A helical minibinder against a CsbD-like protein

The starting design is a 92-residue minibinder that lays its second and third helices against the CsbD-like domain-containing protein of Nitrococcus mobilis. All structures and binding changes here are computed from predicted interfaces, not measured.

Target sequence: MSWNTVQGDWQRHVGQVRILWSRLTEGELQEINGRREKLIDKIHERYQVPKDLADEQVRIFENRFDEPNPKIEREKRGEEIVPGPGKALGSDAGT

Starting binder: FSEGQKRAVFEEIRAHMRAGVARIAQIDSAGEAERALVQLSSEADDLLDQRLAGHPADRNEVARPVQEAKVELLLGSLDRVQERVRRRRAAQ

Modelled complex:
Amino acid sequence: MSWNTVQGDWQRHVGQVRILWSRLTEGELQEINGRREKLIDKIHERYQVPKDLADEQVRIFENRFDEPNPKIEREKRGEEIVPGPGKALGSDAGT
Amino acid sequence: FSEGQKRAVFEEIRAHMRAGVARIAQIDSAGEAERALVQLSSEADDLLDQRLAGHPADRNEVARPVQEAKVELLLGSLDRVQERVRRRRAAQ
């Protein structure tokens, strides 16, 4: 279960949660404190969506930690720095 | 809303997020980038609510691909900024 990763380092993930669910306040994020069901409850309340949809939204977030990280797979293939299809990558090019 | 109209709403929201991410990629402060991403996410939520006002079933259907796009675009942007900041501190 990938949620153990989020719960074990809530301070690191709280910024991600705030980005994904910007209507949650910092106080609400403190109340959640890495508890998956509390996050679902707050999404349900603030976004007025069914709990099934809130659960699915949380699942989409947590799947990021269960599946092979696309960033790691690109690094494994050695393609992280491969010249892209024509987009200027200023940060990657050290501009 | 038709399926085509719901797709058009999703595409509008995704385009909005892509444009915002492109601007955020230039931010050198992780804290400033995080605040900008929170604001961008709020704008996406507002668009979804505005476009599908009064139609909660349609809104909920579009919310799923919007959530996937948020994870891809907004968290991807956060990761890149955090990595760039980390590299600079390691090079100091």

The binder's Leu37, Val38, Val71, Leu74, Leu75 and Leu78 gather around target Ile19 and Leu20. On helix 2, Ser41 hydrogen-bonds to the target backbone, and a row of aspartates faces target Arg23 and Tyr47. Helix 3 follows the target from Leu53 to Arg64. Each step mutates the parent sequence, meaning the best binder so far, and residues belong to the binder unless assigned to the target.

Step 1 is Asp45→Pro + Ala63→Lys + Lys70→Ala + Gly76→Phe. Asp45 hydrogen-bonds to target Tyr47 and Lys70 to the backbone of target Leu20, while the other two only graze the surface. Following these mutations, the target is predicted to be bound far worse than by the parent sequence. No reliable pose emerges; proline may well disrupt helix 2.

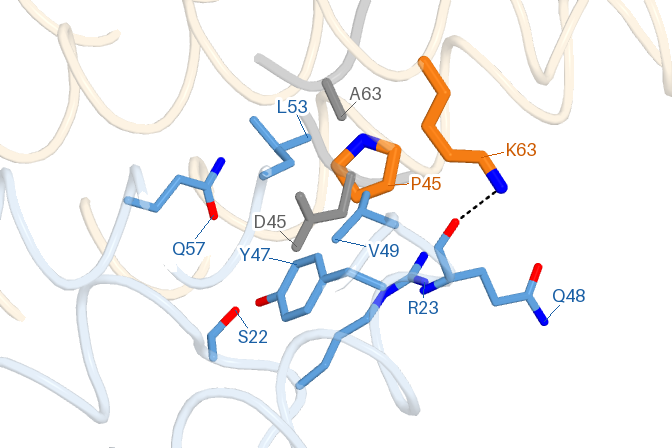
Asp45→Pro and Ala63→Lys near target Arg23, Tyr47 and Leu53, with old side chains gray, new ones orange and target residues blue. Here and below, any dashes link polar atoms that lie close in one sampled model; a bond that most other predictions lack is treated as absent in the text.

Step 2 is Ser41→Asn + Asp45→Tyr + Arg64→Lys + Val71→Trp, at positions touching target Ile19, Tyr47, Glu56 and Leu20, respectively. With these in place, the modelled binder falls far short of the parent sequence. Trp71 spreads across target Leu20, Trp21, Gln57, Ile60 and Phe61, but the pose shifts and Gln67 loses its hydrogen bond to the target backbone. The added bulk probably unseats the helices.

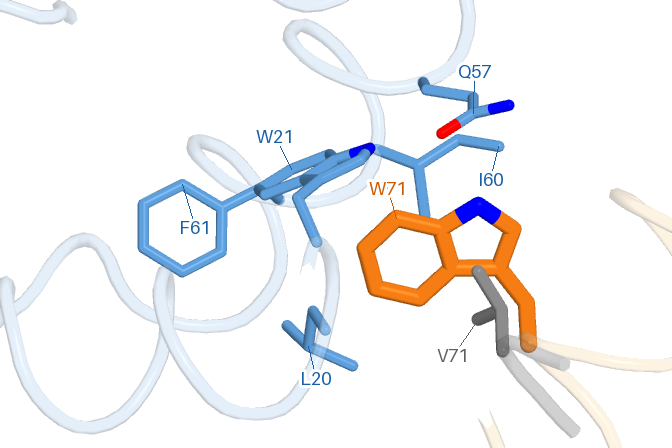
Val71→Trp among target Leu20, Trp21 and Phe61, with the old binder laid onto the new pose.

Step 3 is Asp45→Glu + Asn60→Phe + Ala63→Met + Asp79→Glu. The aspartates engage target Tyr47 and Arg64, Asn60 rests on target Leu53, and Ala63 hardly reaches it. Predicted affinity rises, and this becomes the parent sequence. Glu45 keeps target Tyr47 while adding hydrogen bonds to target Ser22 and a salt bridge to target Arg23. Phe60 and Met63 cover the target's Val49, Pro50 and Leu53 patch, and Glu79 retains its salt bridge. Longer reach and nonpolar burial could both contribute.

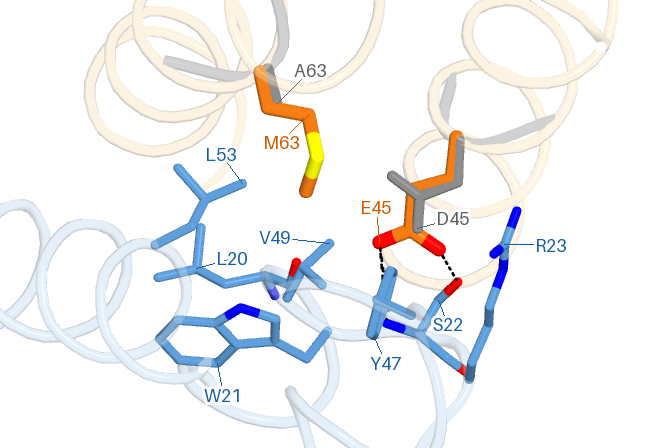
Asp45→Glu and Ala63→Met near target Ser22, Arg23, Tyr47 and Val49, with the old binder laid onto the new pose.

Step 4 is Arg64→Leu + Glu68→His + Leu78→Glu. Arg64 pairs with target Glu56, while Glu68 and Leu78 lean on target Ile60 and Ile19. In the model, the binder holds about as tightly, and the parent sequence stays. Leu64 lies against target Leu53 and Glu56, and Glu78 hydrogen-bonds to target Gln16, perhaps offsetting the lost salt bridge.

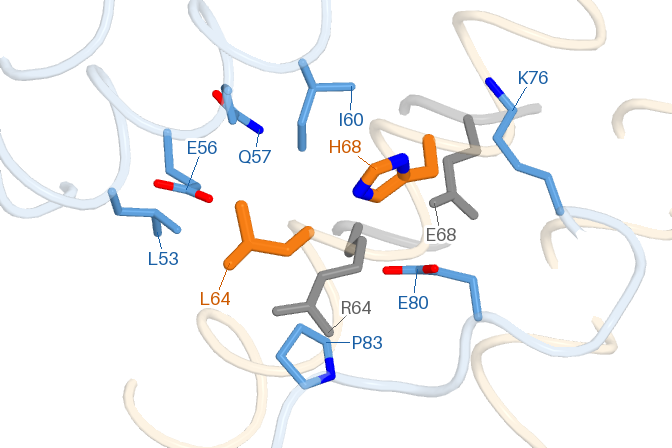
Arg64→Leu and Glu68→His near target Leu53, Glu56 and Ile60.

Step 5 is Gly31→Arg + Val38→Ile + Gln67→His. Gly31 has no lasting contact, Val38 touches target Arg18 and Ile19, and Gln67 sits against target Trp21, Gln57 and Ile60. This variant's computed binding is stronger, and all three mutations are carried forward. His67 keeps the hydrogen bond to the backbone of target Gln57 and also reaches target Leu20. Ile38 keeps the same partners and Arg31 finds none, so snugger packing is a plausible explanation.

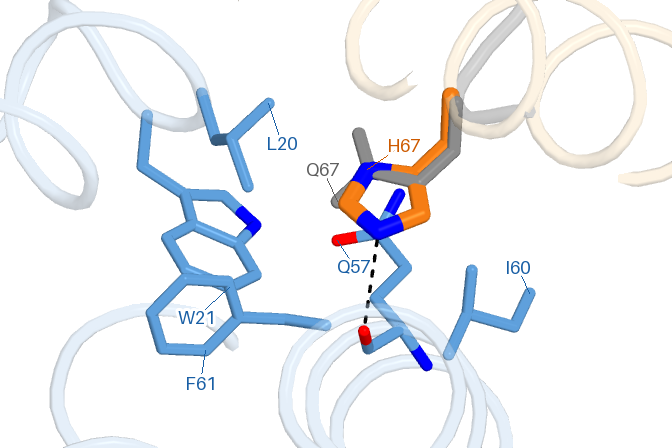
Gln67→His among target Leu20, Trp21, Gln57 and Ile60, with the old binder laid onto the new pose.

Step 6 is Ile38→Asp + Ser41→His + Phe60→Tyr + Leu74→Tyr. Phe60 covers the patch around target Val49, and the others meet target Ile19. The set is predicted to be strongly detrimental. Asp38 trades its packing for a salt bridge to target Arg18, His41 presses on target Ser22, and Glu45 loses its hydrogen bonds there. Crowding and lost nonpolar cover may outweigh the new charge pairing.

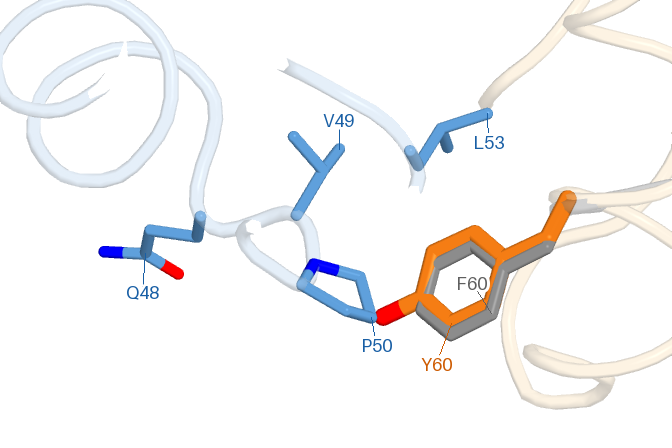
Phe60→Tyr beside target Val49, Pro50 and Leu53, with the old binder laid onto the new pose.

Step 7 is Glu45→Asp + Glu72→Pro + Glu79→Arg + Arg80→Pro. Glu45 links target Ser22, Arg23 and Tyr47, Glu79 pairs with target Arg64, and the others lack steady partners. The target is expected to be bound far more weakly. Asp45 retains only target Tyr47, and Arg79 makes no stable contact. Two prolines likely distort helix 3, which would fit Leu78 leaving target Ile19.

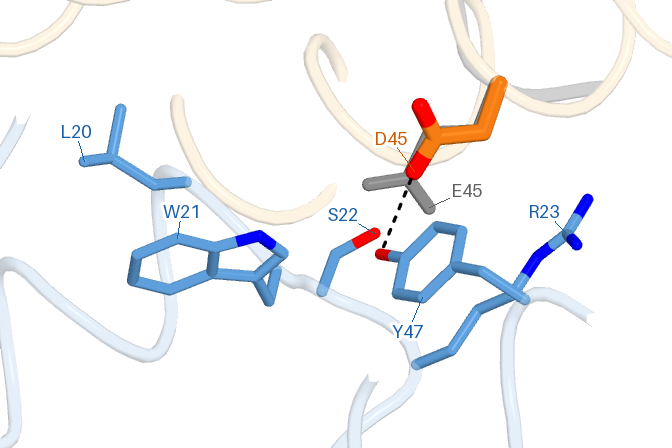
Glu45→Asp near target Ser22, Arg23 and Tyr47.

Step 8 is Leu37→Trp + Ser41→Leu + Glu45→Leu + His67→Ile. Leu37 touches target Ile19, and the other three all hydrogen-bond to the target. So altered, the modelled binder underperforms the parent sequence by a wide margin. There is no trustworthy pose to inspect, though aliphatic side chains cannot supply those hydrogen bonds.

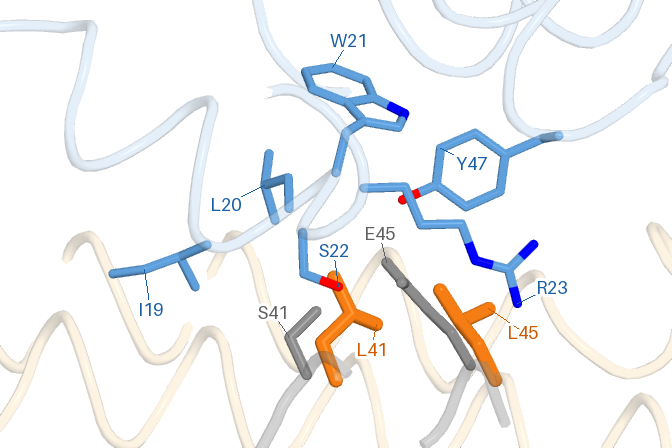
Glu45→Leu and Ser41→Leu near target Ile19, Ser22 and Tyr47, with the variant laid onto the earlier pose.

Step 9 is Glu45→Ile + Asp46→Ser + Arg64→Lys + Glu72→Ser. Glu45 and Asp46 pair with target Arg23, Arg64 pairs with target Glu56, and Glu72 is free. Predicted affinity stays about where it was, and the parent sequence is kept. Lys64 preserves its salt bridge, but Ile45 merely rests on target Tyr47 and Ser46 disengages. Glu45's polar network thus seems less necessary than it looks.

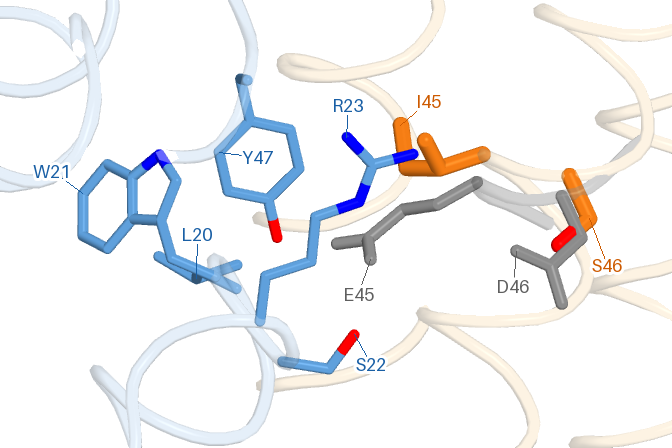
Glu45→Ile and Asp46→Ser near target Ser22, Arg23 and Tyr47.

Step 10 is Asp49→Glu + His67→Phe + Glu72→Asp + Leu78→Met. Asp49 pairs with target Arg23, His67 nestles by target Trp21, Leu78 touches target Ile19, and Glu72 is unengaged. The binder is predicted to hold about as tightly, so nothing is adopted. The pose shifts, and Glu45 and Asp46 lose their salt bridges. Phe67 keeps histidine's packing without its hydrogen bond, suggesting that fit matters more here.

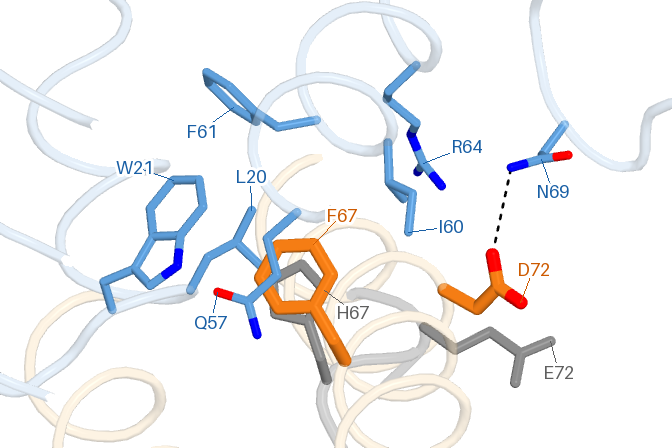
His67→Phe and Glu72→Asp near target Leu20, Trp21, Ile60 and Arg64.

Step 11 is Glu34→Tyr + Ser41→Lys + Glu45→Asn + Val71→Leu. Glu34 skims the surface, Ser41 and Glu45 hydrogen-bond around target Ile19 and Ser22, and Val71 touches target Leu20 and Arg64. Computed binding for this variant is far weaker. No dependable pose is found, though lysine may be too long for the serine's place.

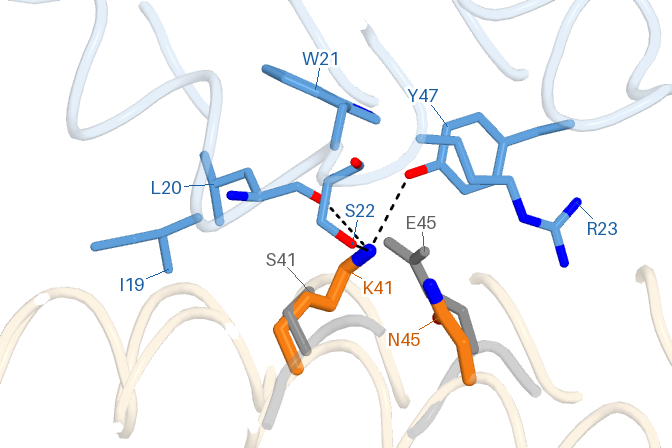
Glu45→Asn and Ser41→Lys near target Ile19, Ser22, Arg23 and Tyr47.

Step 12 is Glu45→Ala + Phe60→Ile + Leu75→Glu. Glu45 holds its network around target Ser22, Phe60 covers the target's Val49 patch, and Leu75 lies among target Gln16, Ile19, Leu20 and Phe61. The predicted effect is severely detrimental. Ala45 scarcely reaches the target, Ile60 keeps only target Pro50, and Glu75 exchanges its packing for a salt bridge with target Arg64. That is probably poor payment for a buried leucine.

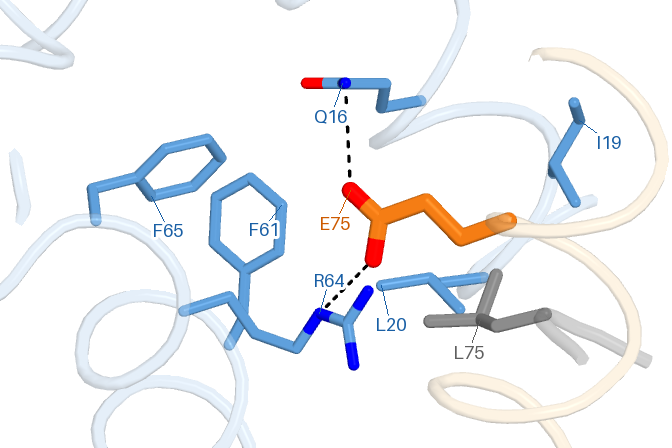
Leu75→Glu near target Ile19, Leu20, Phe61 and Arg64.

Step 13 is Phe60→Leu + Met63→Tyr + Glu68→Trp + Leu75→Asp. Phe60 and Met63 share target Val49, Glu68 brushes target Ile60, and Leu75 fills the hollow by target Leu20. The target is predicted to be bound much less well. Tyr63 and Trp68 gain broad contacts in a shifted pose, but Asp75 turns to target Arg64 and His67 loses its hydrogen bond. Again, vacating the hollow may be the main cost.

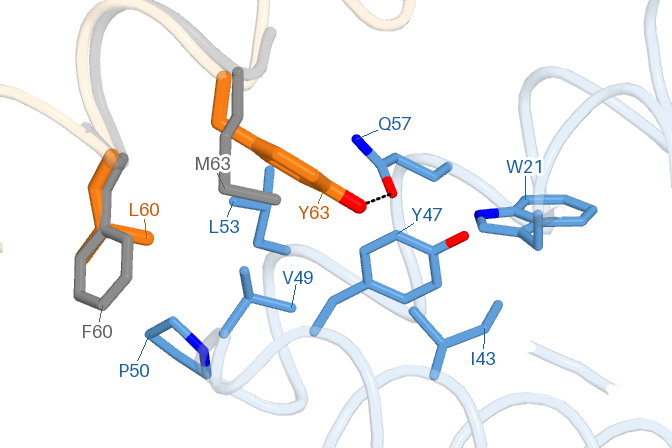
Met63→Tyr and Phe60→Leu near target Tyr47, Val49, Pro50 and Leu53, with the old binder laid onto the new pose.

Step 14 is Asp49→Glu + Arg59→Met + Leu78→Met + Glu83→Arg. Asp49 and Leu78 meet target Arg23 and Ile19, Arg59 grazes the target around Gln48, and Glu83 has no partner. The modelled binder roughly matches the parent sequence, which stays. Glu49 and Met78 preserve the old contacts and the other two make none, so the interface probably changes little.

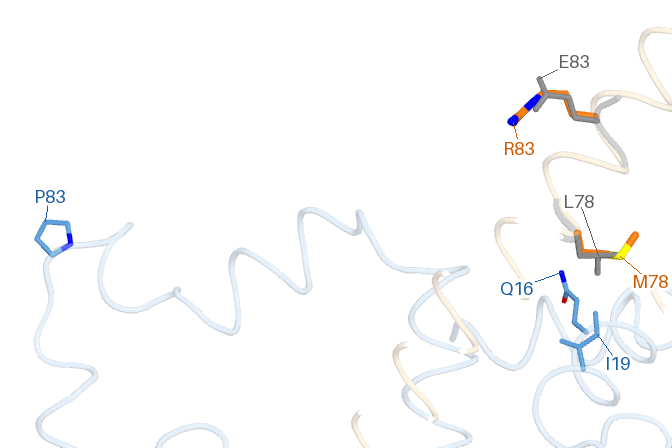
Leu78→Met and Glu83→Arg with target Gln16, Ile19 and Pro83.

Step 15 is Phe1→Pro + Gln5→Glu + His55→Phe + Ala69→Leu, all at positions without steady target contact. Predicted affinity rises, making this the parent sequence. The new residues do not engage the target either, so contacts cannot explain the gain. Better packing within the binder is one possibility.

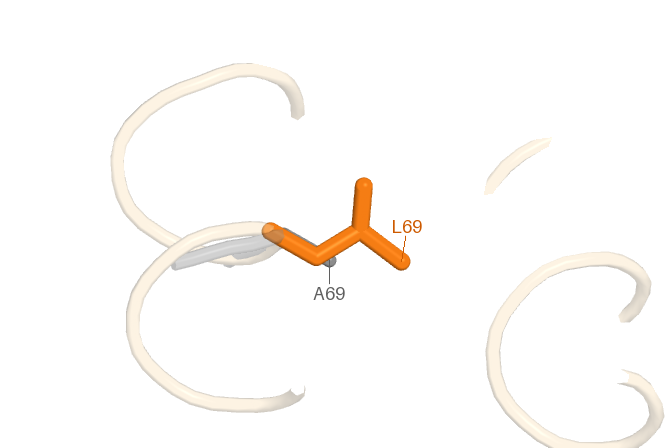
Ala69→Leu, with no target residue close enough to be drawn.

Step 16 is Ser42→Leu + Met63→Leu + Leu74→Met + Leu75→Trp. Ser42's backbone hydrogen-bonds to target Ser22, Met63 touches target Val49, and both leucines meet target Ile19. In the model, the binder holds far less tightly. Trp75 retains only target Arg64, Leu63 makes little contact, and Leu78 leaves target Ile19. Tryptophan seems too large for the leucine's hollow.

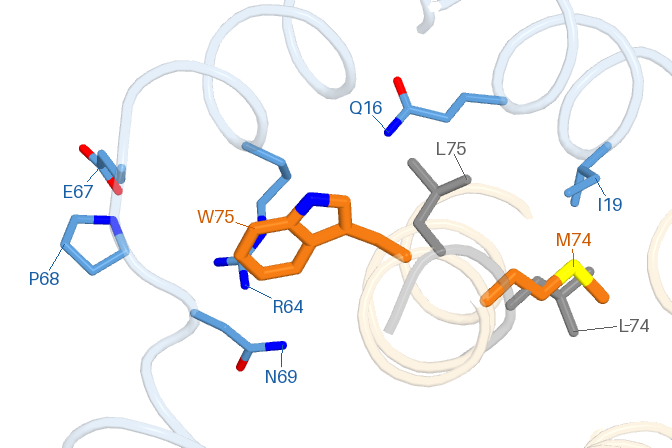
Leu75→Trp and Leu74→Met near target Gln16, Ile19 and Arg64, with the old binder laid onto the new pose.

Step 17 is Arg59→His + His67→Leu + Glu72→Leu. His67 contacts target Leu20, Trp21, Gln57 and Ile60, while the others only brush the surface. This variant's predicted binding is far weaker. The pose shifts, Leu67 has no steady contact, and His59 settles on target Val49 and Leu53 as Phe60 leaves target Val49 and Pro50. Leucine may fit poorly where an amide or a flat ring can sit.

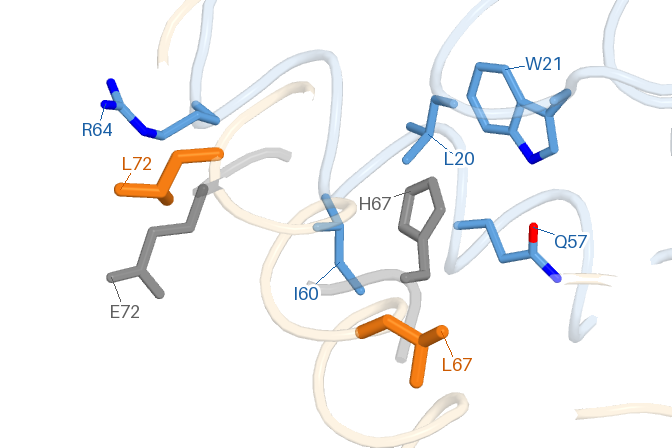
His67→Leu and Glu72→Leu near target Leu20, Trp21, Gln57 and Arg64.

The best design combines steps 3, 5 and 15. It has a confidently modelled interface and is predicted to bind far better than the start.

Final binder: PSEGEKRAVFEEIRAHMRAGVARIAQIDSAREAERALIQLSSEAEDLLDQRLAGFPADRFEVMRPVHELKVELLLGSLERVQERVRRRRAAQ

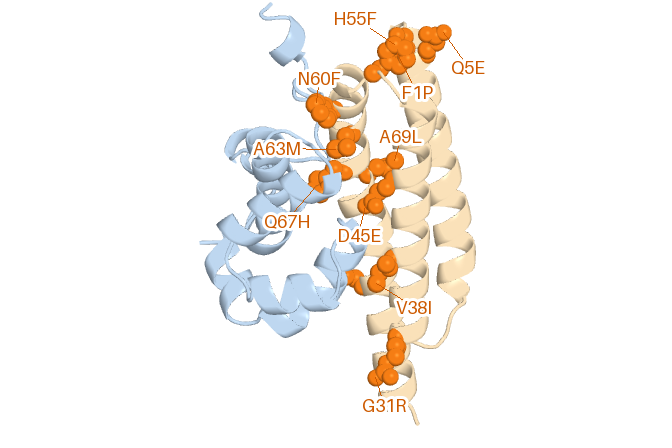
The final complex, with the target pale blue, the binder pale orange and side chains that differ from the start as orange spheres.

The predictions favor close nonpolar cover of target Ile19 and Leu20, supplied by Leu37, Ile38, Val71, Leu74 and especially Leu75. They also favor a small hydrogen-bonding serine at binder position 41 and a flat ring, histidine or phenylalanine, at 67. Phe60 and Met63 suit the patch around target Val49, while Glu45 and Glu79 complement target Arg23 and Arg64. Since mutations always came in groups, these assignments are inferences.

There is latitude at binder positions 46, 49, 64 and 78, and even 45 accepts isoleucine in one combination. What the predictions argue against is proline within the contacting helices, larger residues at 41, branched aliphatic ones at 67, and acids or tryptophan at 75. On this target, a new salt bridge is not expected to repay the loss of well-fitted packing at the hydrophobic center.